Editing a minibinder against MraZ

The target is the transcriptional regulator MraZ from Desulfovibrio: MQKLFTKSLSRSLDPKGRLMLPAEYRDALIQGDGTGTFWLTCSFDHLVAYLPADWEVFTEQLNRIRFPSRQLSHFKTKIIGLAQDLIPDAQGRVRIPQSLMREAGLQKDVMLVGMHSNFQLWDQNRFDALTFGDISEELAAAGVDIAPLL

The starting design is a helical minibinder of 92 residues: SKKEREKRAILEVILMALMAAAEDGDKEEAQENVDDILKNNPEVFTEEEKAMLRAVAGGNLKEVLSFAGNPNNPFVQLVLLYLIYMRKVKSQ

The two are predicted to dock like this:
């Protein structure tokens, strides 16, 4: 498994909506693509950045669903339709498109999350609200001990 | 590798289809979508992996967890995310 995006850290957007990518992420983008370009789009509650080769395969597979439900069609339209290719400027900054900021509820403070093959961008408050405890209680109610899974 | 990239992409698409079906409240939709995706990608997953994906789509928690008892099972993250999402949808 390729381990390109291994760090996570908080950032603040500047007044123009630009995000300073850490040097490790910029190096990973160049190692993964050669040009430093990535595709940014929405997910349910955050943004995801894909290397171009990963983006191509993902959209190809998503488009192969022939009879999507109404809800799946809405997801597909948002994810593909709002996607933009971005490249950091000379200072290592990217401007987050306003449509994606609205979709993910991004405000001034954001969290970059390294997921090895890609990275995510969260509103900081949304990220801080994530909890492990809910899933543990649900599994316990079903009679499953998750301690061995951790 | 190209096969690992394809497998990751397909799992991500499956997760989206499951979440859409959960929002629609339609378990048959989940099963149909997963079946279609697996039919379109016949050599990507092992038969055991296909059985687990179909069990997830069917919402059979005990069957799904029988596959997740080994921490090396590649689908544990998918199972946990789906369960969180199903609880979130039901609580709304």
């Amino acid at each position: 498994m390729q381990k390109l995006f291994t760090k996570s850290l908080s950032r603040s957007l500047d007044p123009k909506g630009r995000l300073m990518l850490p040097a490790e992420y910029r190096d990973a983008l160049i190692q993964g693509d050669g040009t430093g370009t990535f595709w940014l789009t929405c997910s349910f509650d955050h943004l995801v950045a894909y290397l171009p080769a990963d983006w191509e395969v993902f959209t190809e597979q998503l488009n192969r669903i022939r009879f999507p439900s109404r809800q799946l069609s809405h997801f597909k339209t948002k994810i593909i339709g709002l996607a933009q290719d971005l490249i950091p400027d000379a200072q290592g900054r990217v401007r987050i498109p306003q449509s994606l900021m609205r979709e993910a509820g991004l405000q001034k403070d954001v969290m970059l999350v390294g997921m090895h093959s890609n990275f995510q961008l969260w509103d900081q408050n949304r990220f801080d609200a994530l909890t492990f405890g809910d899933i543990s209680e649900e599994l316990a109610a079903a009679g499953v001990d998750i301690a061995p899974l951790l | 590798s190209k096969k690992e990239r394809e497998k990751r992409a397909i799992l991500e698409v499956i997760l989206m289809a499951l979440m859409a079906a959960a929002e629609d409240g339609d378990k048959e939709e989940a099963q149909e979508n997963v079946d279609d995706i697996l039919k379109n990608n016949p050599e990507v997953f092992t038969e055991e992996e296909k059985a687990m994906l179909r069990a997830v789509a069917g919402g059979n928690l005990k069957e799904v967890l029988s596959f997740a008892g080994n921490p090396n099972n590649p689908f544990v993250q998918l199972v946990l995310l789906y369960l969180i999402y199903m609880r979130k949808v039901k609580s709304q």

The binder's first helix forms most of the interface. Its R5 and R8 make salt bridges with target D54, while A9, V13, M16, M19 and A20 cover a largely hydrophobic surface that includes target F44, V57, F58, L72 and F75. Helix 2 reaches the target loop running from I65 to S69, and helices 4 and 5 meet target I135, E138 and L139.

All structures and binding effects here are model predictions, not experimental findings. Each trial edits the best design so far, called the parent.

Problem 1. How is binding affected by I84K and Y85Q?

Solution. Negatively, the prediction says. In helix 5, I84 rests on target I135, whereas lysine turns to target T131 and F132, hydrogen bonding to the T131 backbone. Q85 finds target W122, where tyrosine had no steady partner. The binder shifts and its R8 loses the salt bridge to target D54, so the new contacts may come at helix 1's expense. The parent stays.

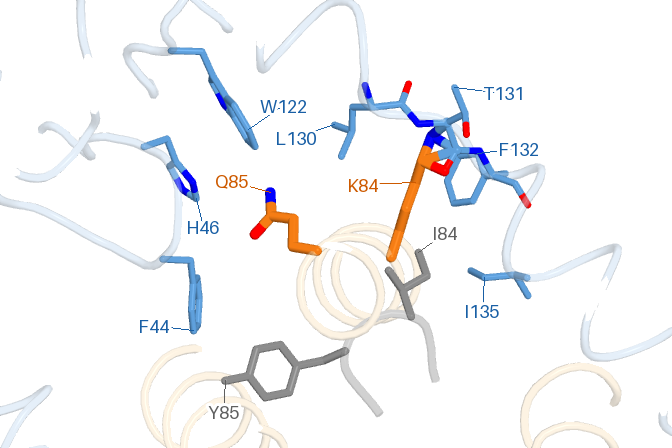
I84K and Y85Q near target W122, T131, F132 and I135, with old side chains gray, new ones orange and target residues blue. Throughout, dashed lines are the polar contacts of just the one model drawn; the discussion ignores those that don't recur across predictions.

Problem 2. Suppose we introduce I84A. What happens to binding?

Solution. Predicted binding decreases, and the edit is dropped. Alanine removes most of the side chain that meets target I135, which may matter in this parent, but the variant cannot be placed reliably enough to tell.

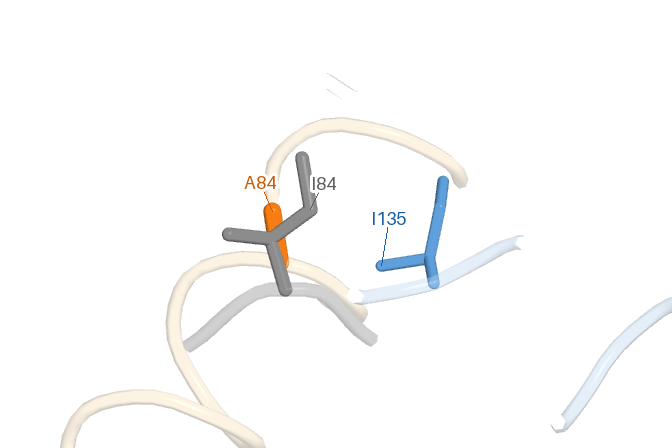
I84A beside target I135.

Problem 3. Do A17L and L81I damage the interface?

Solution. Yes, predicted binding suffers. A17 in helix 1 only grazes target L72, and L81 in helix 5 has no lasting target contact. Leucine could crowd the first site, or branched isoleucine could disturb the second helix, but the variant's placement is too uncertain to decide. Neither is kept.

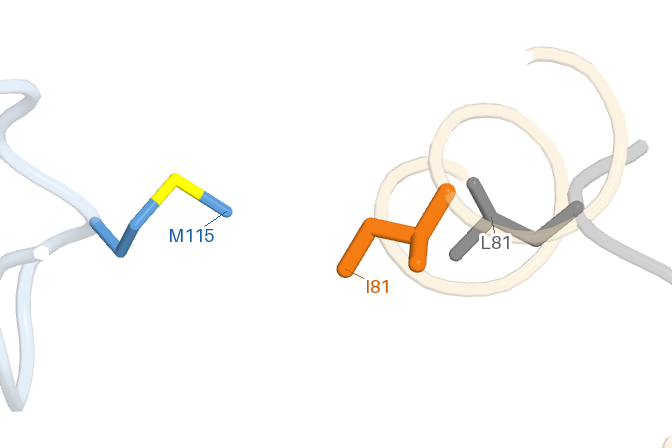
L81I near target M115.

Problem 4. Predict the effect of M16V on complex formation.

Solution. Complex formation is predicted to be favored. In helix 1, M16 lies against target F58 and I79. Valine keeps both and adds target F44 and F75. A compact hydrophobic side chain plausibly seats better among these aromatic rings than long, flexible methionine. This variant becomes the parent.

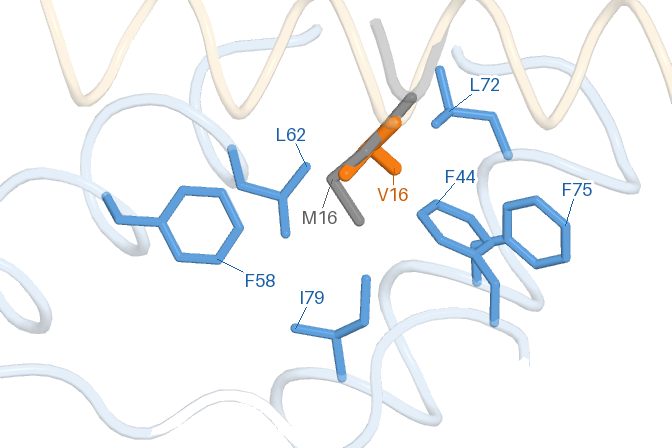
M16V among target F44, F58, F75 and I79.

Problem 5. D24H, E29R and K88G together: gain, loss or wash?

Solution. A large predicted loss. In the parent, D24 touches target Q71, E29 hydrogen bonds to target S69, and K88 lies along target T131 and F132. The edits remove neighboring negative charges and put helix-weakening glycine in helix 5. With no dependable structure for the variant, the blame cannot be assigned. All are discarded.

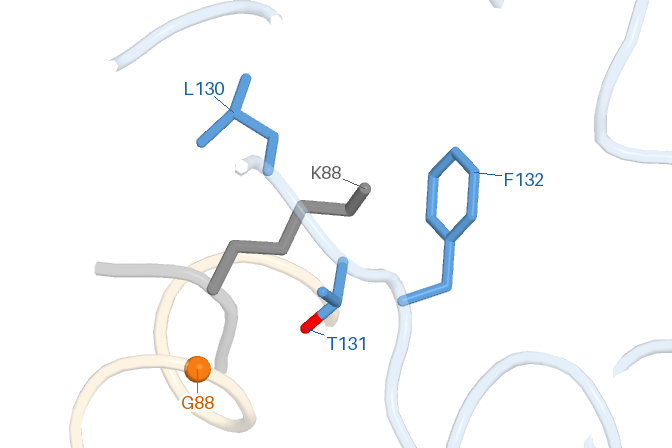
K88G near target L130, T131 and F132.

Problem 6. How do N33D, L61M and K88H affect binding?

Solution. Negatively, by prediction. N33 in helix 2 merely brushes target L72; aspartate leans on it and hydrogen bonds to target S69, while binder E29 loses its own bond there and binder E23 leaves target Q71. M61 only skims target I135 and E138. H88 swaps target F132 for L130 and bonds to the T131 backbone. The new hydrogen bonds may not repay what is displaced. The parent stands.

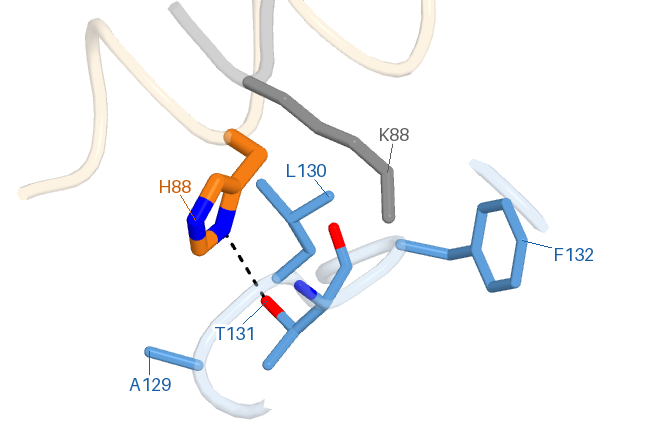
K88H beside target L130, T131 and F132.

Problem 7. Suppose we introduce A20V. What happens to binding?

Solution. Predicted binding decreases sharply. A20 in helix 1 nestles against target Q71, L72 and F75. Valine retains these and reaches target F44, but binder V16 loses F44 and binder E23 loses target Q71. The site probably has little spare room, so the extra bulk unsettles its neighbors. Alanine stays.

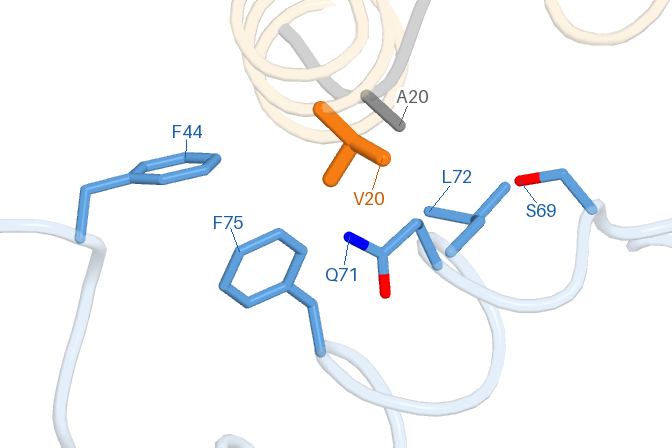
A20V among target F44, Q71, L72 and F75.

Problem 8. Do V16K, E23K and I37Y harm the interface?

Solution. Yes, predicted binding suffers badly, and no trustworthy arrangement emerges. Lysine at binder position 16 would bury a charge among target F44, F58, F75 and I79, making it a natural suspect. However, E23K also reverses a charge beside target Q71, and I37Y adds bulk against target I65, so the cause is not isolated. None is kept.

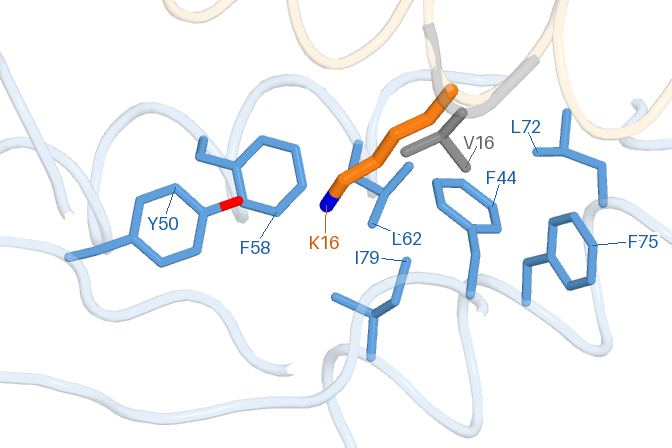
V16K among target F44, F58, F75 and I79, with the variant laid onto the earlier design's pose.

Problem 9. Predict the effect of A17V and L78F on complex formation.

Solution. Complex formation is predicted to be favored. Like alanine in the parent, V17 touches target L72, but it offers more hydrophobic surface. Position 78 in helix 5 has no steady target contact before or after, so any effect there is presumably indirect. Binder D24 gains a hydrogen bond to target S69, and binder K88 a salt bridge to target D45. Neither edit can be credited alone, and both enter the new parent.

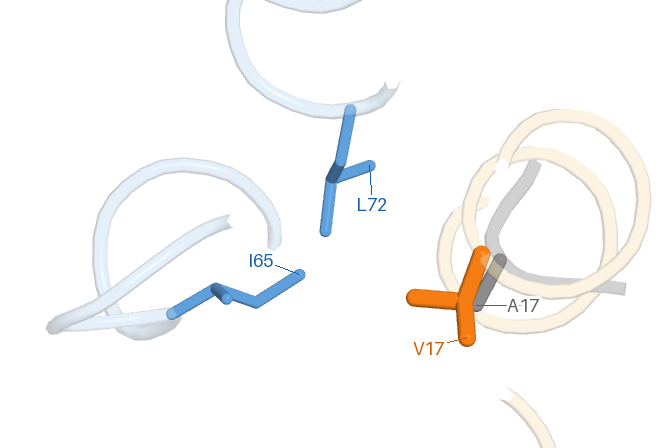
A17V near target I65 and L72.

Problem 10. D26E, N33M and D36Q: gain, loss or wash?

Solution. A predicted wash. Loop position 26 stays clear of the target. Where N33 only brushed target L72, methionine spreads over target I65, F67 and P68, and Q36 adds a hydrogen bond to the target R66 backbone. Helix 1 gains some contacts and loses others, including binder A9 with target F58, which may offset the extra packing. The parent is unchanged.

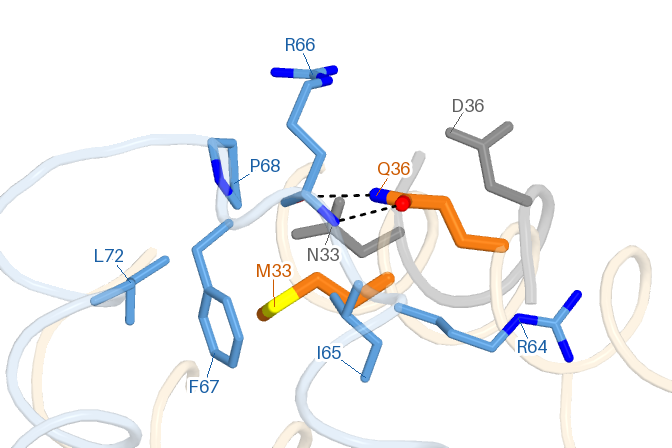
N33M and D36Q along target I65, R66, F67 and P68.

Problem 11. How is binding affected by D26E and Q77K?

Solution. Negatively, in the prediction. E26 again has no steady partner, and K77 in helix 5 settles against target L149, which glutamine only grazed. Binder L81 and K88 gain packing, while binder R87 loses its salt bridge to target E138. These mixed changes do not clearly explain the decline. The pair is dropped.

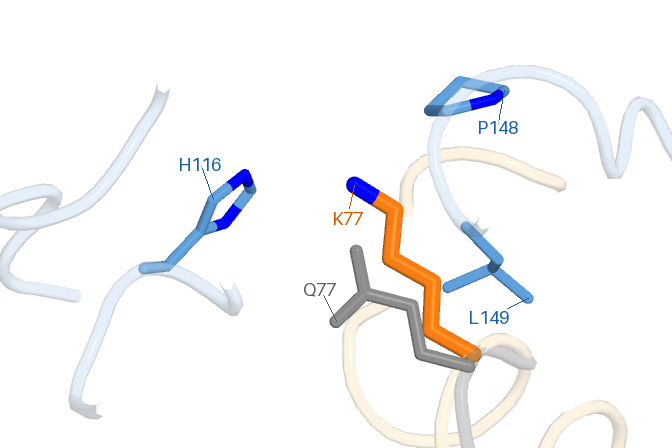
Q77K near target H116, P148 and L149.

Problem 12. Suppose we introduce L65V. What happens to binding?

Solution. Predicted binding stays about level. Binder L65 in helix 4 skims target E138, L139 and A142, while valine rests on target V144. Exchanging one modest contact for another seems to matter little at this edge. Leucine stays.

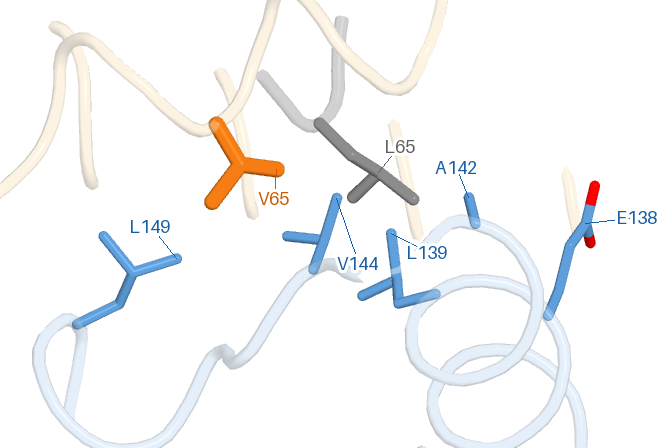
L65V near target E138, L139, A142 and V144.

Problem 13. Do A9V, N33M and Q77K damage the interface?

Solution. No, they are predicted to benefit binding. V9 keeps alanine's contacts with target V57 and F58 and extends to D54. M33 covers target I65, F67, P68 and L72, while K77 has no steady partner. Fuller hydrophobic packing is a plausible reason, although binder V13 and V16 lose target L62 and F75, respectively. N33M and Q77K have each appeared without a gain, which hints at A9V but does not isolate it. All three enter the new parent.

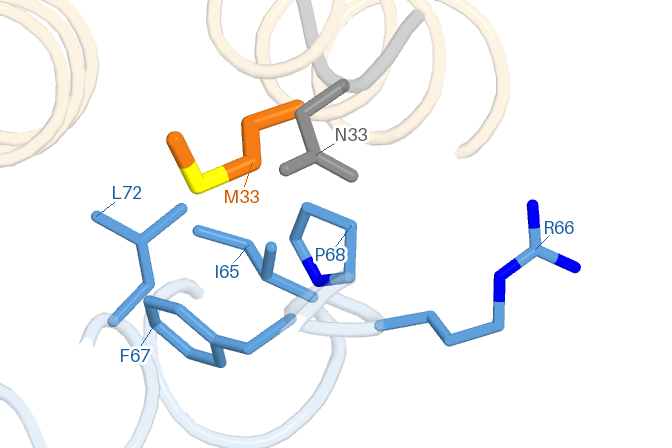
N33M beside target I65, F67, P68 and L72.

Problem 14. Predict the effect of E6L and R87E on complex formation.

Solution. Complex formation is predicted to be essentially unaffected. Position 6 in helix 1 only grazes the target around V57, before and after. R87E gives up a hydrogen bond to the target G133 backbone and turns a salt bridge with target E138 into a meeting of like charges. That bridge therefore seems to contribute little, perhaps because water screens it. The parent is retained.

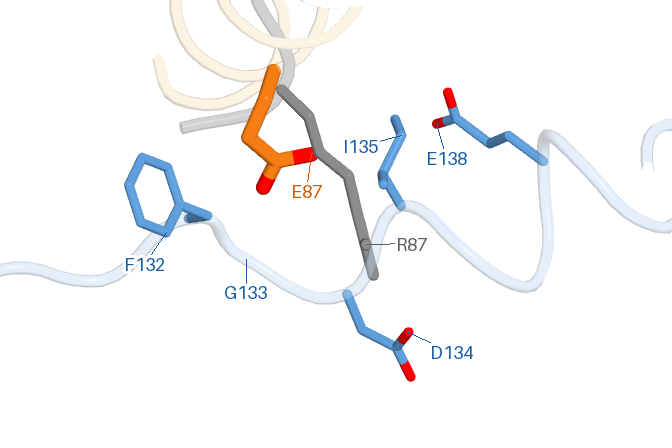
R87E near target G133, D134 and E138.

Problem 15. I84K alone: gain, loss or wash?

Solution. A predicted wash, so isoleucine stays. Lysine gives up target I135 and finds no lasting replacement. That contact appears dispensable here, despite the predicted losses in trials 1 and 2. Those used a different parent, and the first included Y85Q, so the value of this position may depend on the rest of the design.

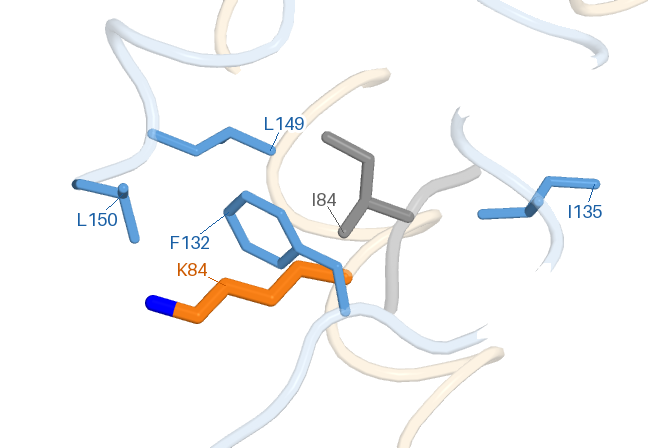
I84K near target F132, I135 and L149.

Problem 16. How is binding affected by A68L?

Solution. It isn't, really, according to the prediction. Neither side chain at this helix 4 position holds a target contact, so the added bulk probably has nothing to grip. Salt bridges appear from binder D36 to target R66 and from binder K88 to target D45, without a net benefit. The edit is not kept.

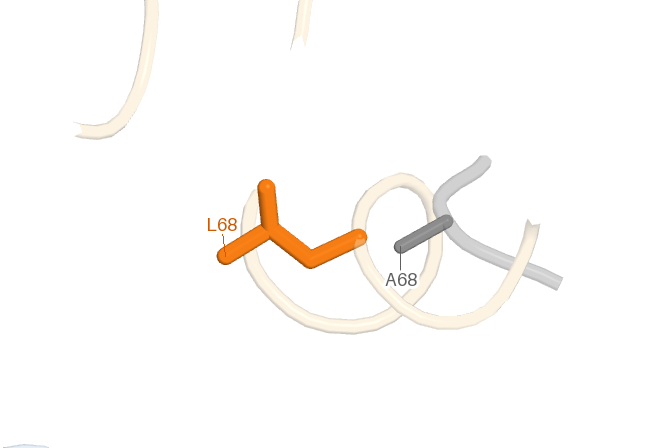
A68L, with no target residue close enough to be drawn.

Problem 17. Suppose we introduce E29G, F75N and Y85Q. What happens to binding?

Solution. Predicted binding stays put. E29 lies on target P68 and L72, whereas glycine scarcely reaches P68. Binder positions 75 and 85 have no steady target contact either way. The glutamate appears expendable, perhaps because binder M33 covers the same target residues. The parent carries on.

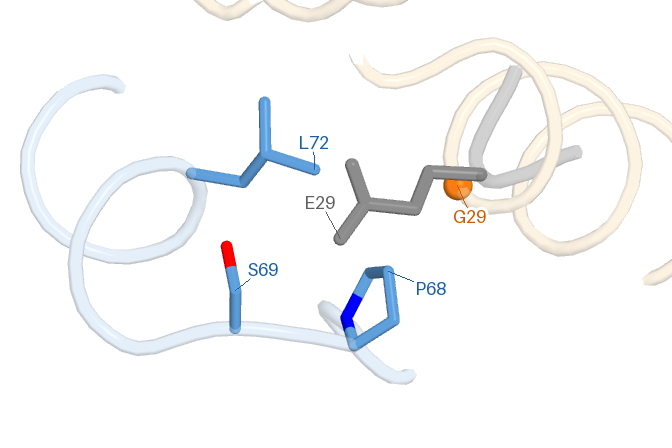
E29G near target P68, S69 and L72.

Problem 18. Do E6K, E29G and D36Q harm the interface?

Solution. No, predicted binding holds. K6 remains at the fringe near target V57 and Q61, and G29 again sheds packing. Q36 preserves aspartate's hydrogen bond to the target R66 backbone and adds packing on target I65 and R66. A backbone partner needs no charged side chain, which may explain the tolerance. These edits are not adopted.

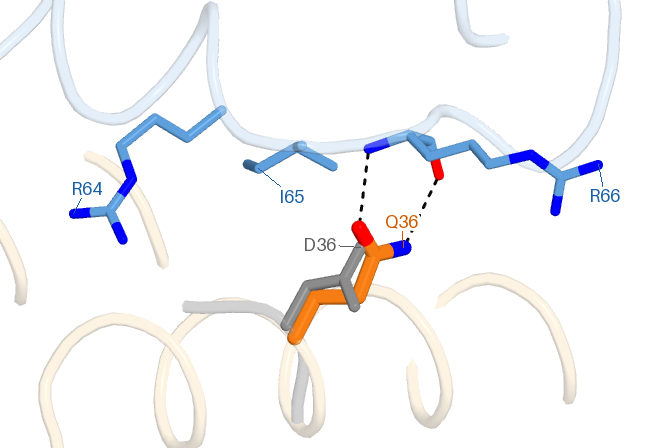
D36Q beside target R64, I65 and R66.

The best design comes from trial 13 and carries A9V, M16V, A17V, N33M, Q77K and L78F. Its interface is modelled with confidence, and it is predicted to bind far better than the start.

Its sequence is: SKKEREKRVILEVILVVLMAAAEDGDKEEAQEMVDDILKNNPEVFTEEEKAMLRAVAGGNLKEVLSFAGNPNNPFVKFVLLYLIYMRKVKSQ

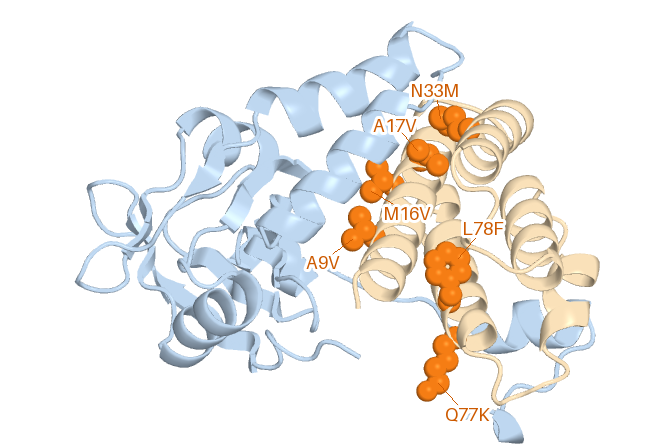
The final complex, with the target pale blue, the binder pale orange and side chains that differ from the start shown as orange spheres.

The predictions favor a close hydrophobic fit between helix 1 and target F44, V57, F58 and F75. The clearest preferences are valine over methionine at binder position 16 and alanine over valine at 20. Valines at binder positions 9 and 17, and methionine at 33 against the target's I65 to P68 loop, also belong to the best design, though they helped only as parts of combinations. Around this core, binder R5 and R8 pair with target D54, N41 hydrogen bonds to target Q61, and D36 and N40 bond to the target loop's backbone. Of these, only position 36 was edited, and it accepts glutamine.

The predictions argue against extra bulk at binder position 20 and, less directly, against charge at 16 or leucine at 17. In the best design, binder positions 6, 29, 68, 84 and 87 tolerate substantial changes with little predicted effect. Added contacts at the edges are a poor guide to improvement, and a well-seated first helix appears to matter more.